# Tuning a nanobody against a RelE/ParE family toxin

The target was a type II toxin-antitoxin system RelE/ParE family toxin from Verrucomicrobiota.

Target sequence: MIRVLLSERIKKTAGKLPPDVREKASQAIADVGPAFGDPHQHRGLGLRKLARRSYEVRVHLQWRVVFIYDGKTLIAYDVMNHDEVLLWLRGQRK

Starting nanobody, numbered sequentially rather than by an antibody scheme: QVQLVESGGGSVQPGGSLRLSCVVSGYTDSILGTGWFRQVPGKGLEWVSGILVLSGATYYADSVKGRFTISQDNAKNTVYLQMNSLKPEDTAMYYCAAGQGYFSSRRGYPYWGKGTQVTVSS

The predicted pose of the binder on its target:
Amino acid sequence: MIRVLLSERIKKTAGKLPPDVREKASQAIADVGPAFGDPHQHRGLGLRKLARRSYEVRVHLQWRVVFIYDGKTLIAYDVMNHDEVLLWLRGQRK
Amino acid sequence: QVQLVESGGGSVQPGGSLRLSCVVSGYTDSILGTGWFRQVPGKGLEWVSGILVLSGATYYADSVKGRFTISQDNAKNTVYLQMNSLKPEDTAMYYCAAGQGYFSSRRGYPYWGKGTQVTVSS
């Protein structure tokens, strides 16, 4: 089971989310730890690699939890919509 | 690094109520949820209830549904277990645990308190 951490950013975003999205995001974050590193379980969760050190899980039609992977730990960074994920990826540096 | 301290245990008569508290301190970024477990001497550890940090979603073992309520106050880093309509079979050492979520398995909970005793007897 990989270690999962909550960022300060996602804690703030959670308070602004619709209650059903917040619950689904919270459950998705809890489910990723046991599943990370198993491609079969990734498909079941909708866990997808976005970039070398970035992953997402879709938790609604338009909502995604974005993770940063440092090689050892997953950081649940934020909950974003599709357009926000695209902007975030453009802003990332190596 | 993460410390959990339970309080609020004691002795009550059947039908009584108790409120347990669990104060969580230290590096809490790894805490996705907290839970309560209990152990009767000579028996295994039993999951009682869990709560997720982000959503506040609550989960209960069938044996306590409708009688126990888990809640959290994030400003105080405290989780509560309100226990109503207590029965003699609720007598146990109650442990607060924290970690990867609401799992009924102790495997997801690397951090544990020392426990607080609840005794229900006439």
């Amino acid at each position: 089971m990989i270690r999962v951490l909550l960022s300060e950013r996602i804690k703030k975003t959670a308070g602004k989310l619709p209650p059903d999205v917040r619950e689904k995001a919270s459950q998705a974050i809890a489910d990723v730890g046991p599943a990370f590193g198993d491609p079969h379980q990734h498909r079941g969760l909708g866990l997808r690699k976005l970039a070398r050190r970035s992953y997402e899980v879709r938790v609604h039609l338009q909502w995604r939890v974005v993770f940063i992977y440092d090689g050892k730990t997953l950081i649940a960074y934020d909950v974003m919509n599709h357009d926000e994920v695209l902007l975030w990826l453009r802003g990332q540096r190596k | 690094q993460v410390q959990l301290v339970e309080s609020g245990g004691g002795s009550v008569q059947p039908g009584g109520s108790l409120r347990l508290s669990c104060v969580v301190s230290g590096y809490t970024d790894s805490i996705l949820g907290t839970g309560w477990f209990r152990q009767v001497p000579g028996k295994g550890l039993e999951w009682v209830s869990g709560i997720l940090v982000l959503s506040g979603a609550t989960y209960y073992a069938d044996s306590v549904k409708g009688r126990f309520t888990i809640s959290q106050d994030n400003a105080k880093n405290t989780v509560y277990l309100q226990m109503n309509s207590l029965k003699p079979e609720d007598t146990a050492m109650y442990y607060c645990a924290a970690g990867q979520g609401y799992f009924s398995s102790r495997r997801g909970y690397p951090y544990w308190g020392k426990g607080t005793q609840v005794t229900v007897s006439s």

Every structure here was predicted, and effects on binding were computed from those models rather than measured.

## CDR1 and CDR3 contacts

The first mutation, D29->F in the binder's CDR1, seemed to diminish predicted affinity. D29 had made a backbone-to-backbone hydrogen bond with target L6 and a salt bridge with target K11, while sitting near the like charge of target E8. Phenylalanine may have been a poor match for those charged surroundings, though the mutant could not be placed reliably on the target. The starting design remained the template, meaning the best design so far and the basis for the next mutant.

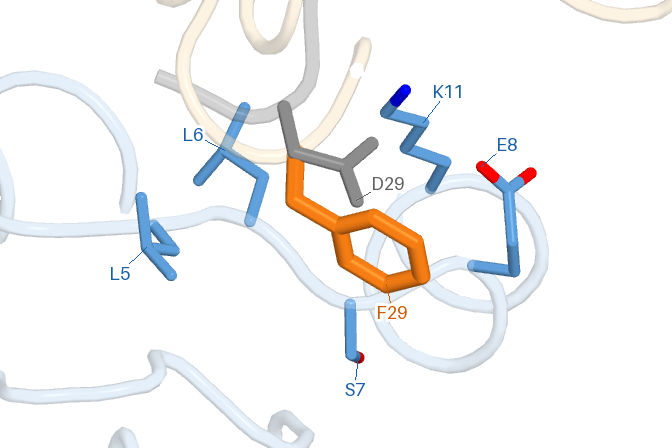
D29->F near target L6, E8 and K11, with the old side chain in gray, the new one in orange and target residues in blue. The close-ups each come from a single predicted structure, whose polar contacts are dashed; the text follows the consensus of the predictions, so the two can differ.

Modelled binding after Y102->L in CDR3 was weaker, so the tyrosine stayed. It had only brushed target Q27 and D31, and the leucine mutant gave no dependable binding mode. Leucine lacks both the ring and the hydroxyl, but such faint contacts did little to explain the loss.

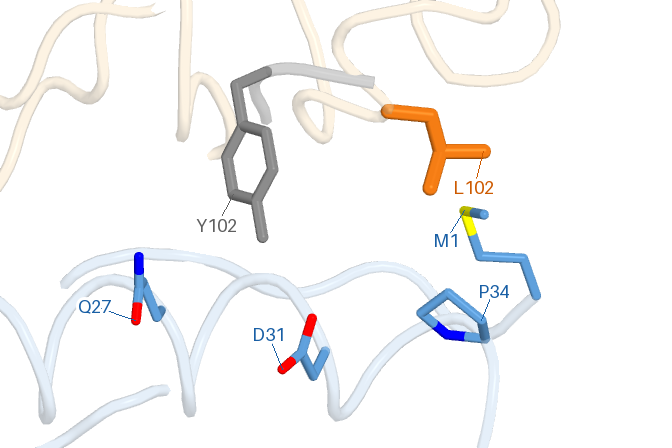
Y102->L laid onto the template's pose, with target M1, Q27, D31 and P34.

For L32->M in CDR1, the affinity prediction was a decline from the template, which kept L32. The leucine had nestled against target V4, L6 and I29, a hydrophobic patch spanning strand and helix. Methionine is also nonpolar, but longer and more flexible. Its placement was uncertain, so a poorer shape match is only a plausible reading.

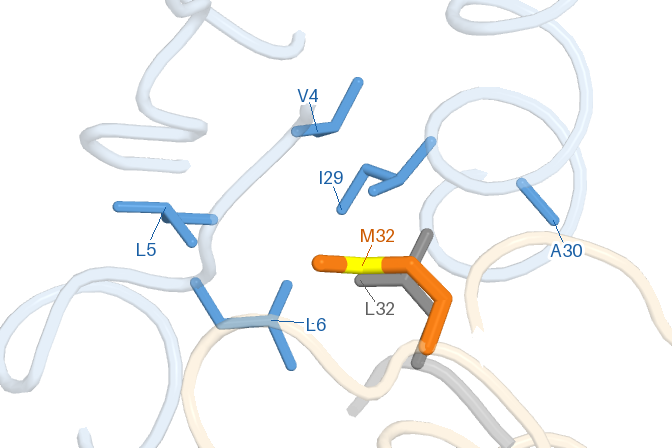
L32->M beside target V4, L6, I29 and A30.

## CDR2 against the helical face

S55->L seemed to lower the computed affinity and was dropped. The serine had rested against target R22 and E23, whereas the mutant had no trustworthy fit. A bulky, greasy side chain probably suited that charged spot less well than a small polar one.

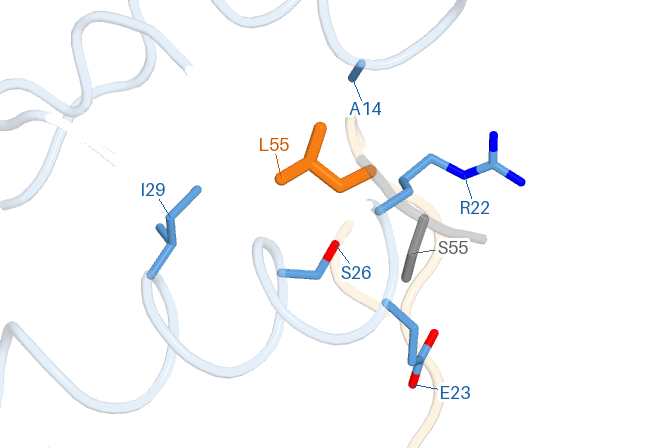
S55->L near target R22, E23 and S26.

Predicted binding after L52->D was far weaker, and L52 was retained. It had lain against target S26 and Q27, and no convincing complex emerged with aspartate. Although those neighbours are polar, covering them with a carboxylate would likely mean stripping water from a charge without a positive partner to compensate.

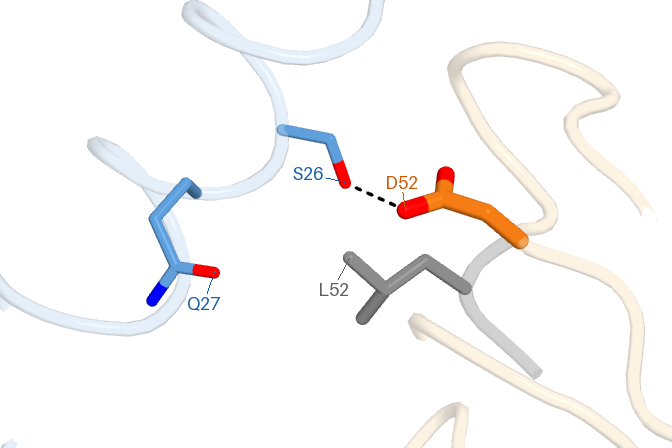
L52->D facing target S26 and Q27.

With L54->G, expected affinity fell far below that of the template, which stayed unchanged. The leucine had leaned on target A14 and S26. The mutant's position was unresolved, but glycine has no side chain to fill that space, so lost packing was a likely cause.

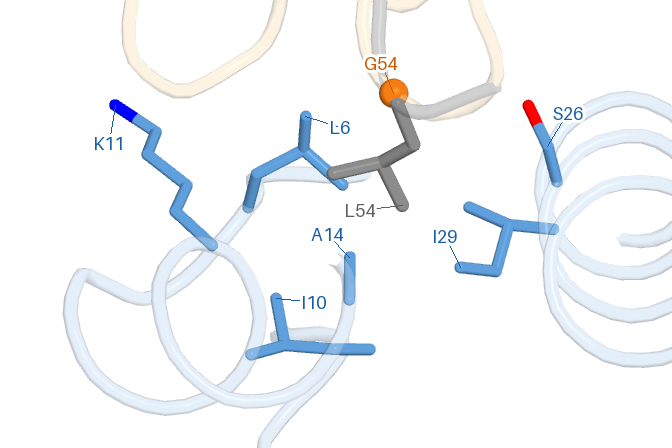
L54->G superimposed on the template's pose, among target L6, K11, A14 and S26.

A57->G seemed to enhance predicted affinity, and this mutant became the template. Alanine had pressed against target E23, which glycine hardly reached. Meanwhile, binder S55 and Y59 gained hydrogen bonds to E23, and S55 added a backbone hydrogen bond with target S26. Removing the methyl group may have given the loop room or flexibility to settle its neighbours into better positions.

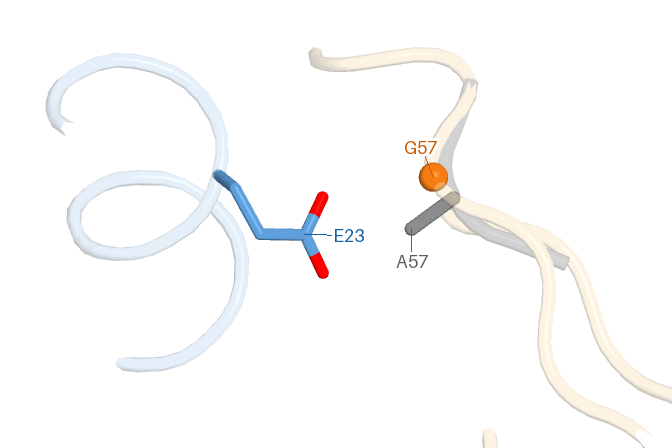
A57->G next to target E23.

Computed binding after L52->N was much weaker, so the mutation was discarded. Leucine's contact with target S26 and Q27 gave way to an uncertain binding mode. Asparagine is neutral yet fared badly like aspartate, which suggested that charge was not the whole problem and that leucine's nonpolar surface mattered.

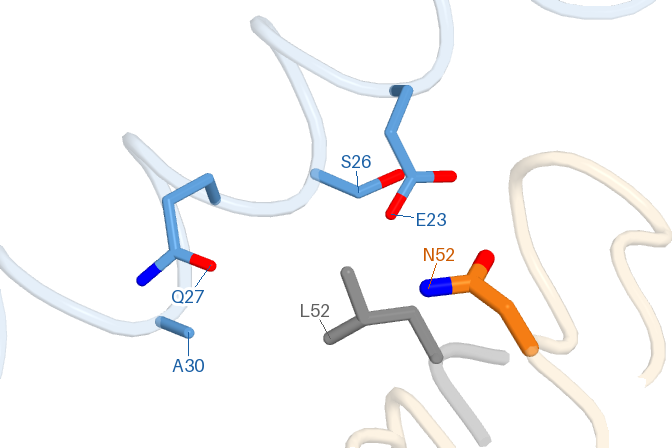
L52->N with target E23, S26, Q27 and A30.

The affinity forecast for S55->N was a decline, and the template kept serine. S55 had sat against target R22 and E23, hydrogen bonding to E23 and, through a backbone contact, to target S26. Asparagine merely grazed R22 and E23. Binder V53 gained a backbone hydrogen bond with S26, but binder Y59 lost its bond to E23. Even a modestly larger polar residue apparently upset this network.

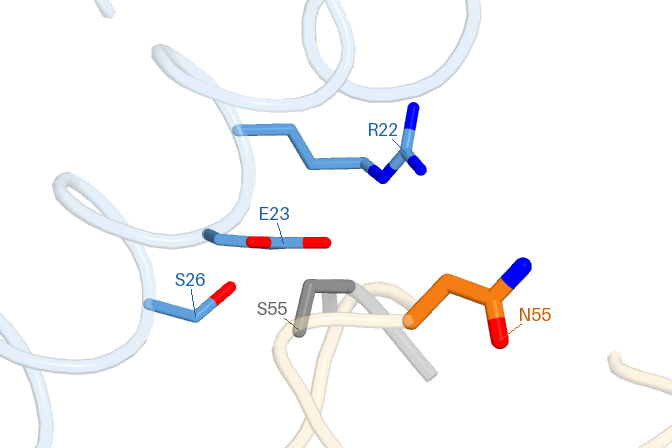
S55->N alongside target R22, E23 and S26.

## The target's N-terminus and helical face

G108->L in CDR3 seemed to raise modelled affinity and was carried forward with G57. Glycine had scarcely met target M1, while leucine lay against both M1 and target P34. These residues offer nonpolar surface, so the gain probably came from covering a patch that glycine had left largely open.

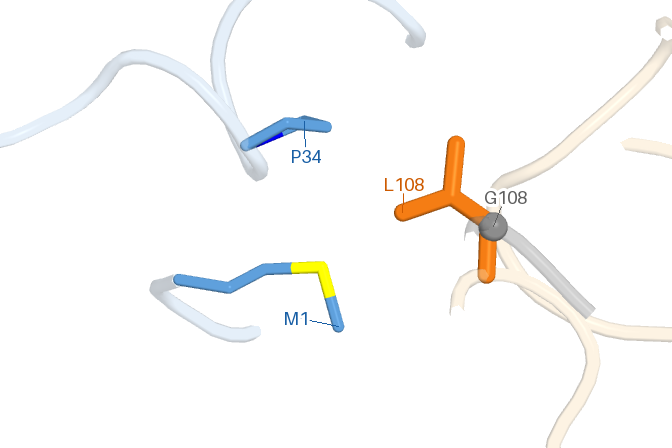
G108->L with target M1 and P34.

Binding after L52->W in CDR2 was predicted to be far weaker, leaving the template as it was. Where leucine had fitted against target S26 and Q27, tryptophan yielded no reliable arrangement. The indole was presumably too bulky. Taken with aspartate and asparagine, this pointed to a need for both nonpolar character and moderate size.

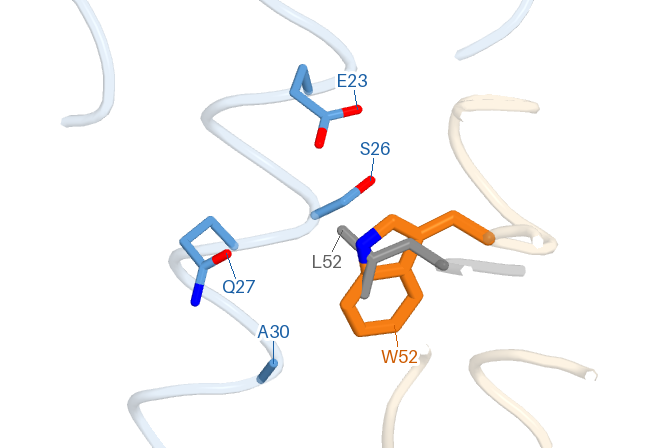
L52->W near target E23, S26, Q27 and A30.

For S55->E in CDR2, computed affinity showed a steep decline, and the mutant was set aside. Serine's packing and hydrogen bond with target E23 disappeared, and glutamate only skimmed target R22. Binder Y59 lost its hydrogen bonds to target E23 and Q27, although binder Y102 gained a bond to Q27. Binder L54 also traded contact with target S26 for target L6. Repulsion from E23 may have compounded the size problem suggested by leucine and asparagine.

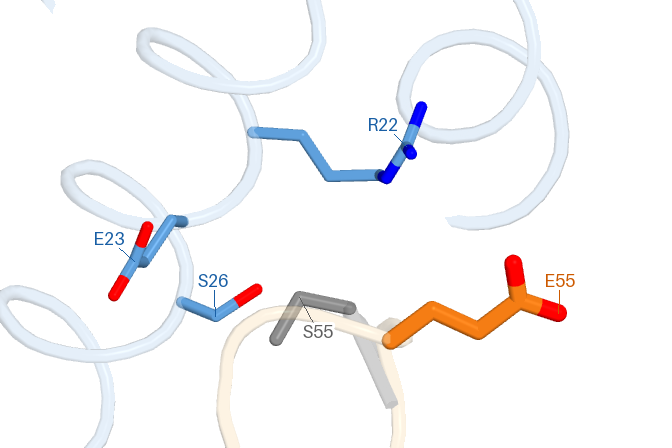
S55->E beside target R22, E23 and S26.

## Polar contacts of CDR1 and CDR3

D29->S in CDR1 seemed to enhance expected affinity, and it joined G57 and L108 in the template. Just before this mutation, the aspartate was still near target E8 but no longer showed its salt bridge with target K11. Serine preserved the backbone hydrogen bond with target L6, and binder L32 picked up contact with target A30. Relief of charge repulsion may have helped in this particular background.

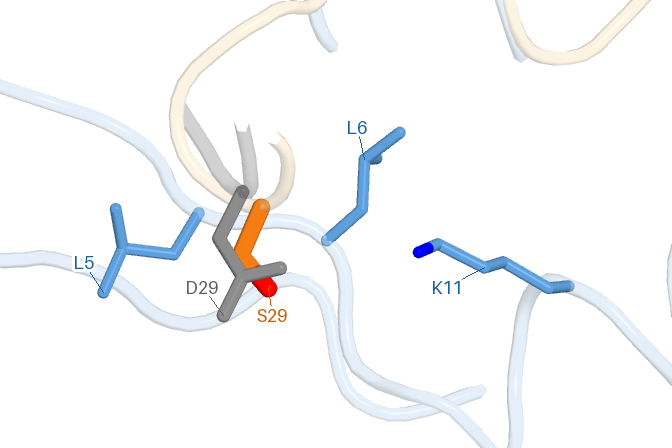
D29->S next to target L5, L6 and K11.

Predicted binding after Y102->F in CDR3 was much weaker, so tyrosine was kept. In this template, Y102 rested on target A30 and hydrogen bonded to target D31. Phenylalanine held on to A30 but lost the bond. Binder L32 also came away from A30, and binder L108 from target P34. Since only a hydroxyl was removed, its bond to D31 probably helped steady the wider interface. The earlier leucine lacked that group too.

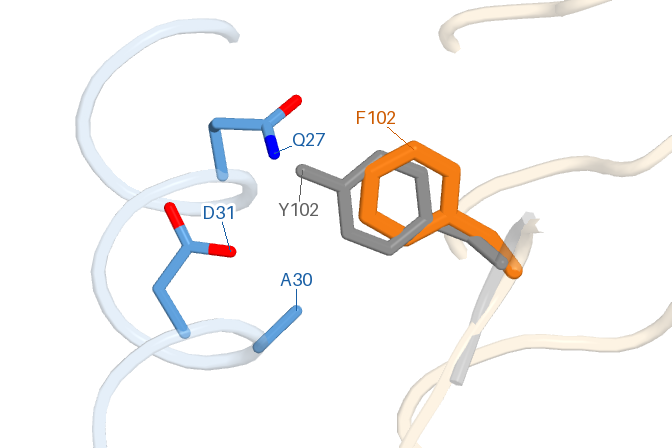
Y102->F with target Q27, A30 and D31.

The affinity prediction for P110->D in CDR3 was an improvement, making this mutant the new template. Proline had made no consistent contact with the target, whereas aspartate formed a salt bridge with target R3. Binder L54 also gained contact with target L6. Pairing an acid with the arginine was the simplest explanation, though releasing proline's backbone constraint could have contributed.

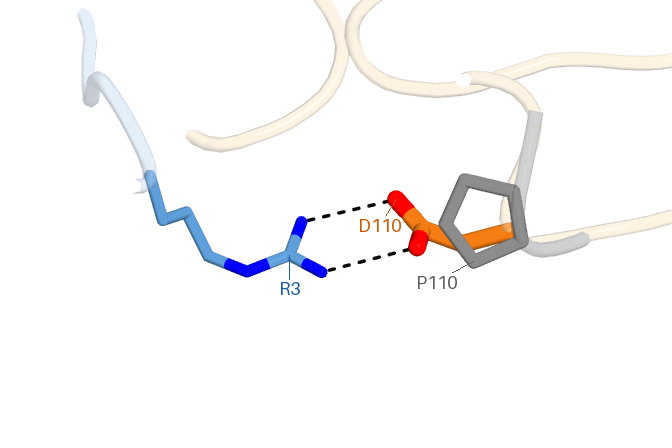
P110->D facing target R3.

## CDR1 and CDR2 around target L6

L54->D in CDR2 seemed to diminish modelled affinity sharply and was not kept. By then, leucine was tucked against target L6, K11, A14 and S26, while the aspartate mutant could not be positioned with confidence. The nearby lysine apparently did not make up for putting a charge into a largely nonpolar site. As with glycine, losing the hydrophobic side chain looked costly.

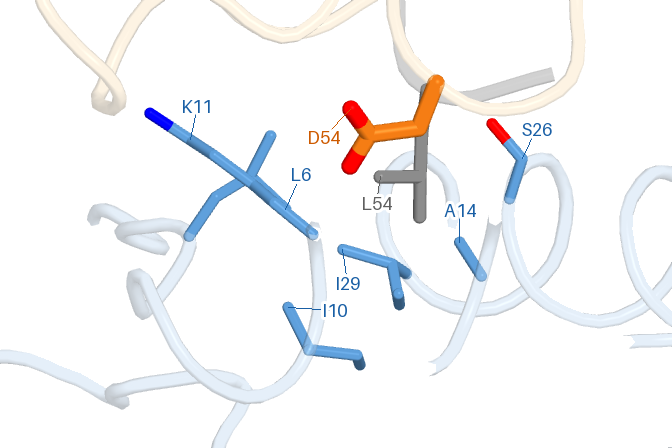
L54->D overlaid on the template's pose, with target L6, K11, A14 and S26.

Computed binding after the CDR1 reversion S29->D was about the same, and the template kept serine. Both residues made the backbone hydrogen bond with target L6. Aspartate brought back the like charge near target E8, but also the salt bridge with target K11, and these effects may have roughly cancelled. That would fit serine's earlier advantage over an aspartate that lacked the bridge.

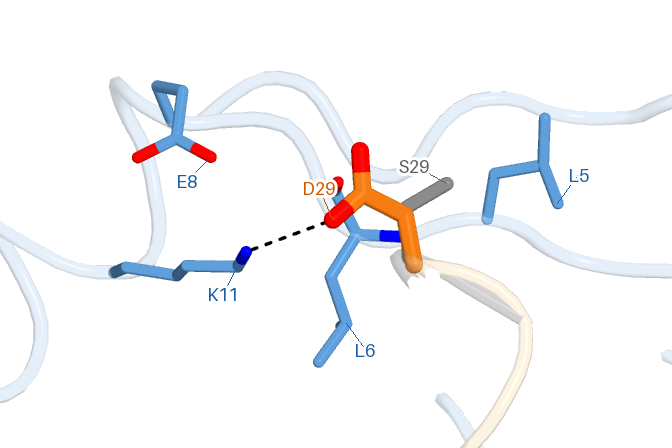
S29->D near target L6, E8 and K11.

With L32->V in CDR1, predicted affinity declined from the template, so leucine stayed. L32 had covered target V4, L6, I29 and A30, while the shorter valine reached only I29 and A30. Binder S55 gained a backbone hydrogen bond with target S26, but binder L54 lost contact with S26 and binder Y102 lost its bond to target D31. Alongside the methionine result, this suggested that leucine's reach and shape both mattered.

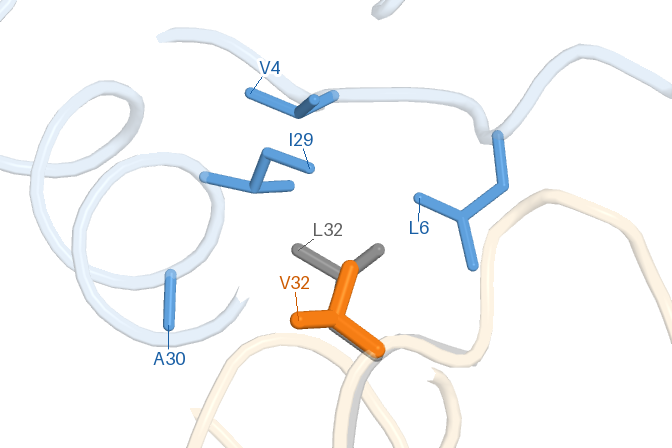
L32->V beside target V4, L6, I29 and A30.

## The interface as a whole

The best design overall carried D29->S, A57->G, G108->L and P110->D. Its predicted binding was far better than the starting design's, and its interface was modelled with confidence.

Final nanobody: QVQLVESGGGSVQPGGSLRLSCVVSGYTSSILGTGWFRQVPGKGLEWVSGILVLSGGTYYADSVKGRFTISQDNAKNTVYLQMNSLKPEDTAMYYCAAGQGYFSSRRLYDYWGKGTQVTVSS

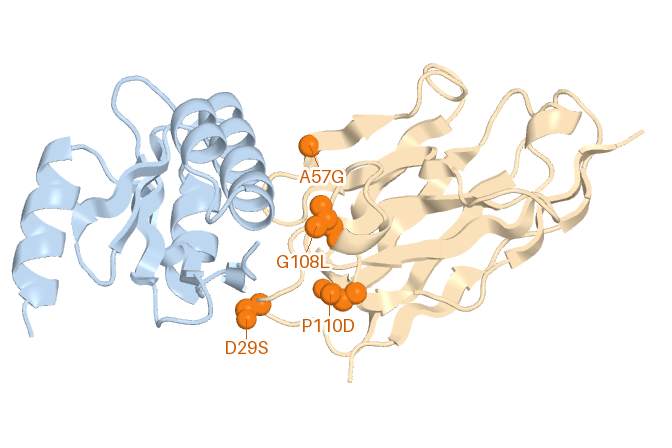
The whole final complex, with the target in pale blue, the binder in pale orange and side chains that differ from the start as orange spheres.

The predictions favored an interface built around binder L32, L52 and L54. L32 spanned the target's hydrophobic patch from V4 and L6 to I29 and A30, L52 covered target S26 and Q27, and L54 sat among target L6, K11, A14 and S26. Every replacement tried lowered predicted affinity, most severely polar or oversized residues at 52 and glycine or aspartate at 54.

Near target R22 and E23, the models preferred small CDR2 residues: serine at 55 and glycine at 57, with binder Y59 hydrogen bonding to target E23 and Q27. They argued against larger side chains at 55, especially an acidic one.

In CDR3, they favored tyrosine at 102 with its hydroxyl available for target D31, leucine at 108 against target M1 and P34, and aspartate at 110 opposite target R3. Binder Q100 also touched R3 and hydrogen bonded to the backbone of target V4, but like Y59 it was never varied.

At binder position 29, the constant feature was backbone pairing with target L6. The predictions there favored serine, tolerated aspartate when it could reach target K11, and disfavored the bulky ring of phenylalanine.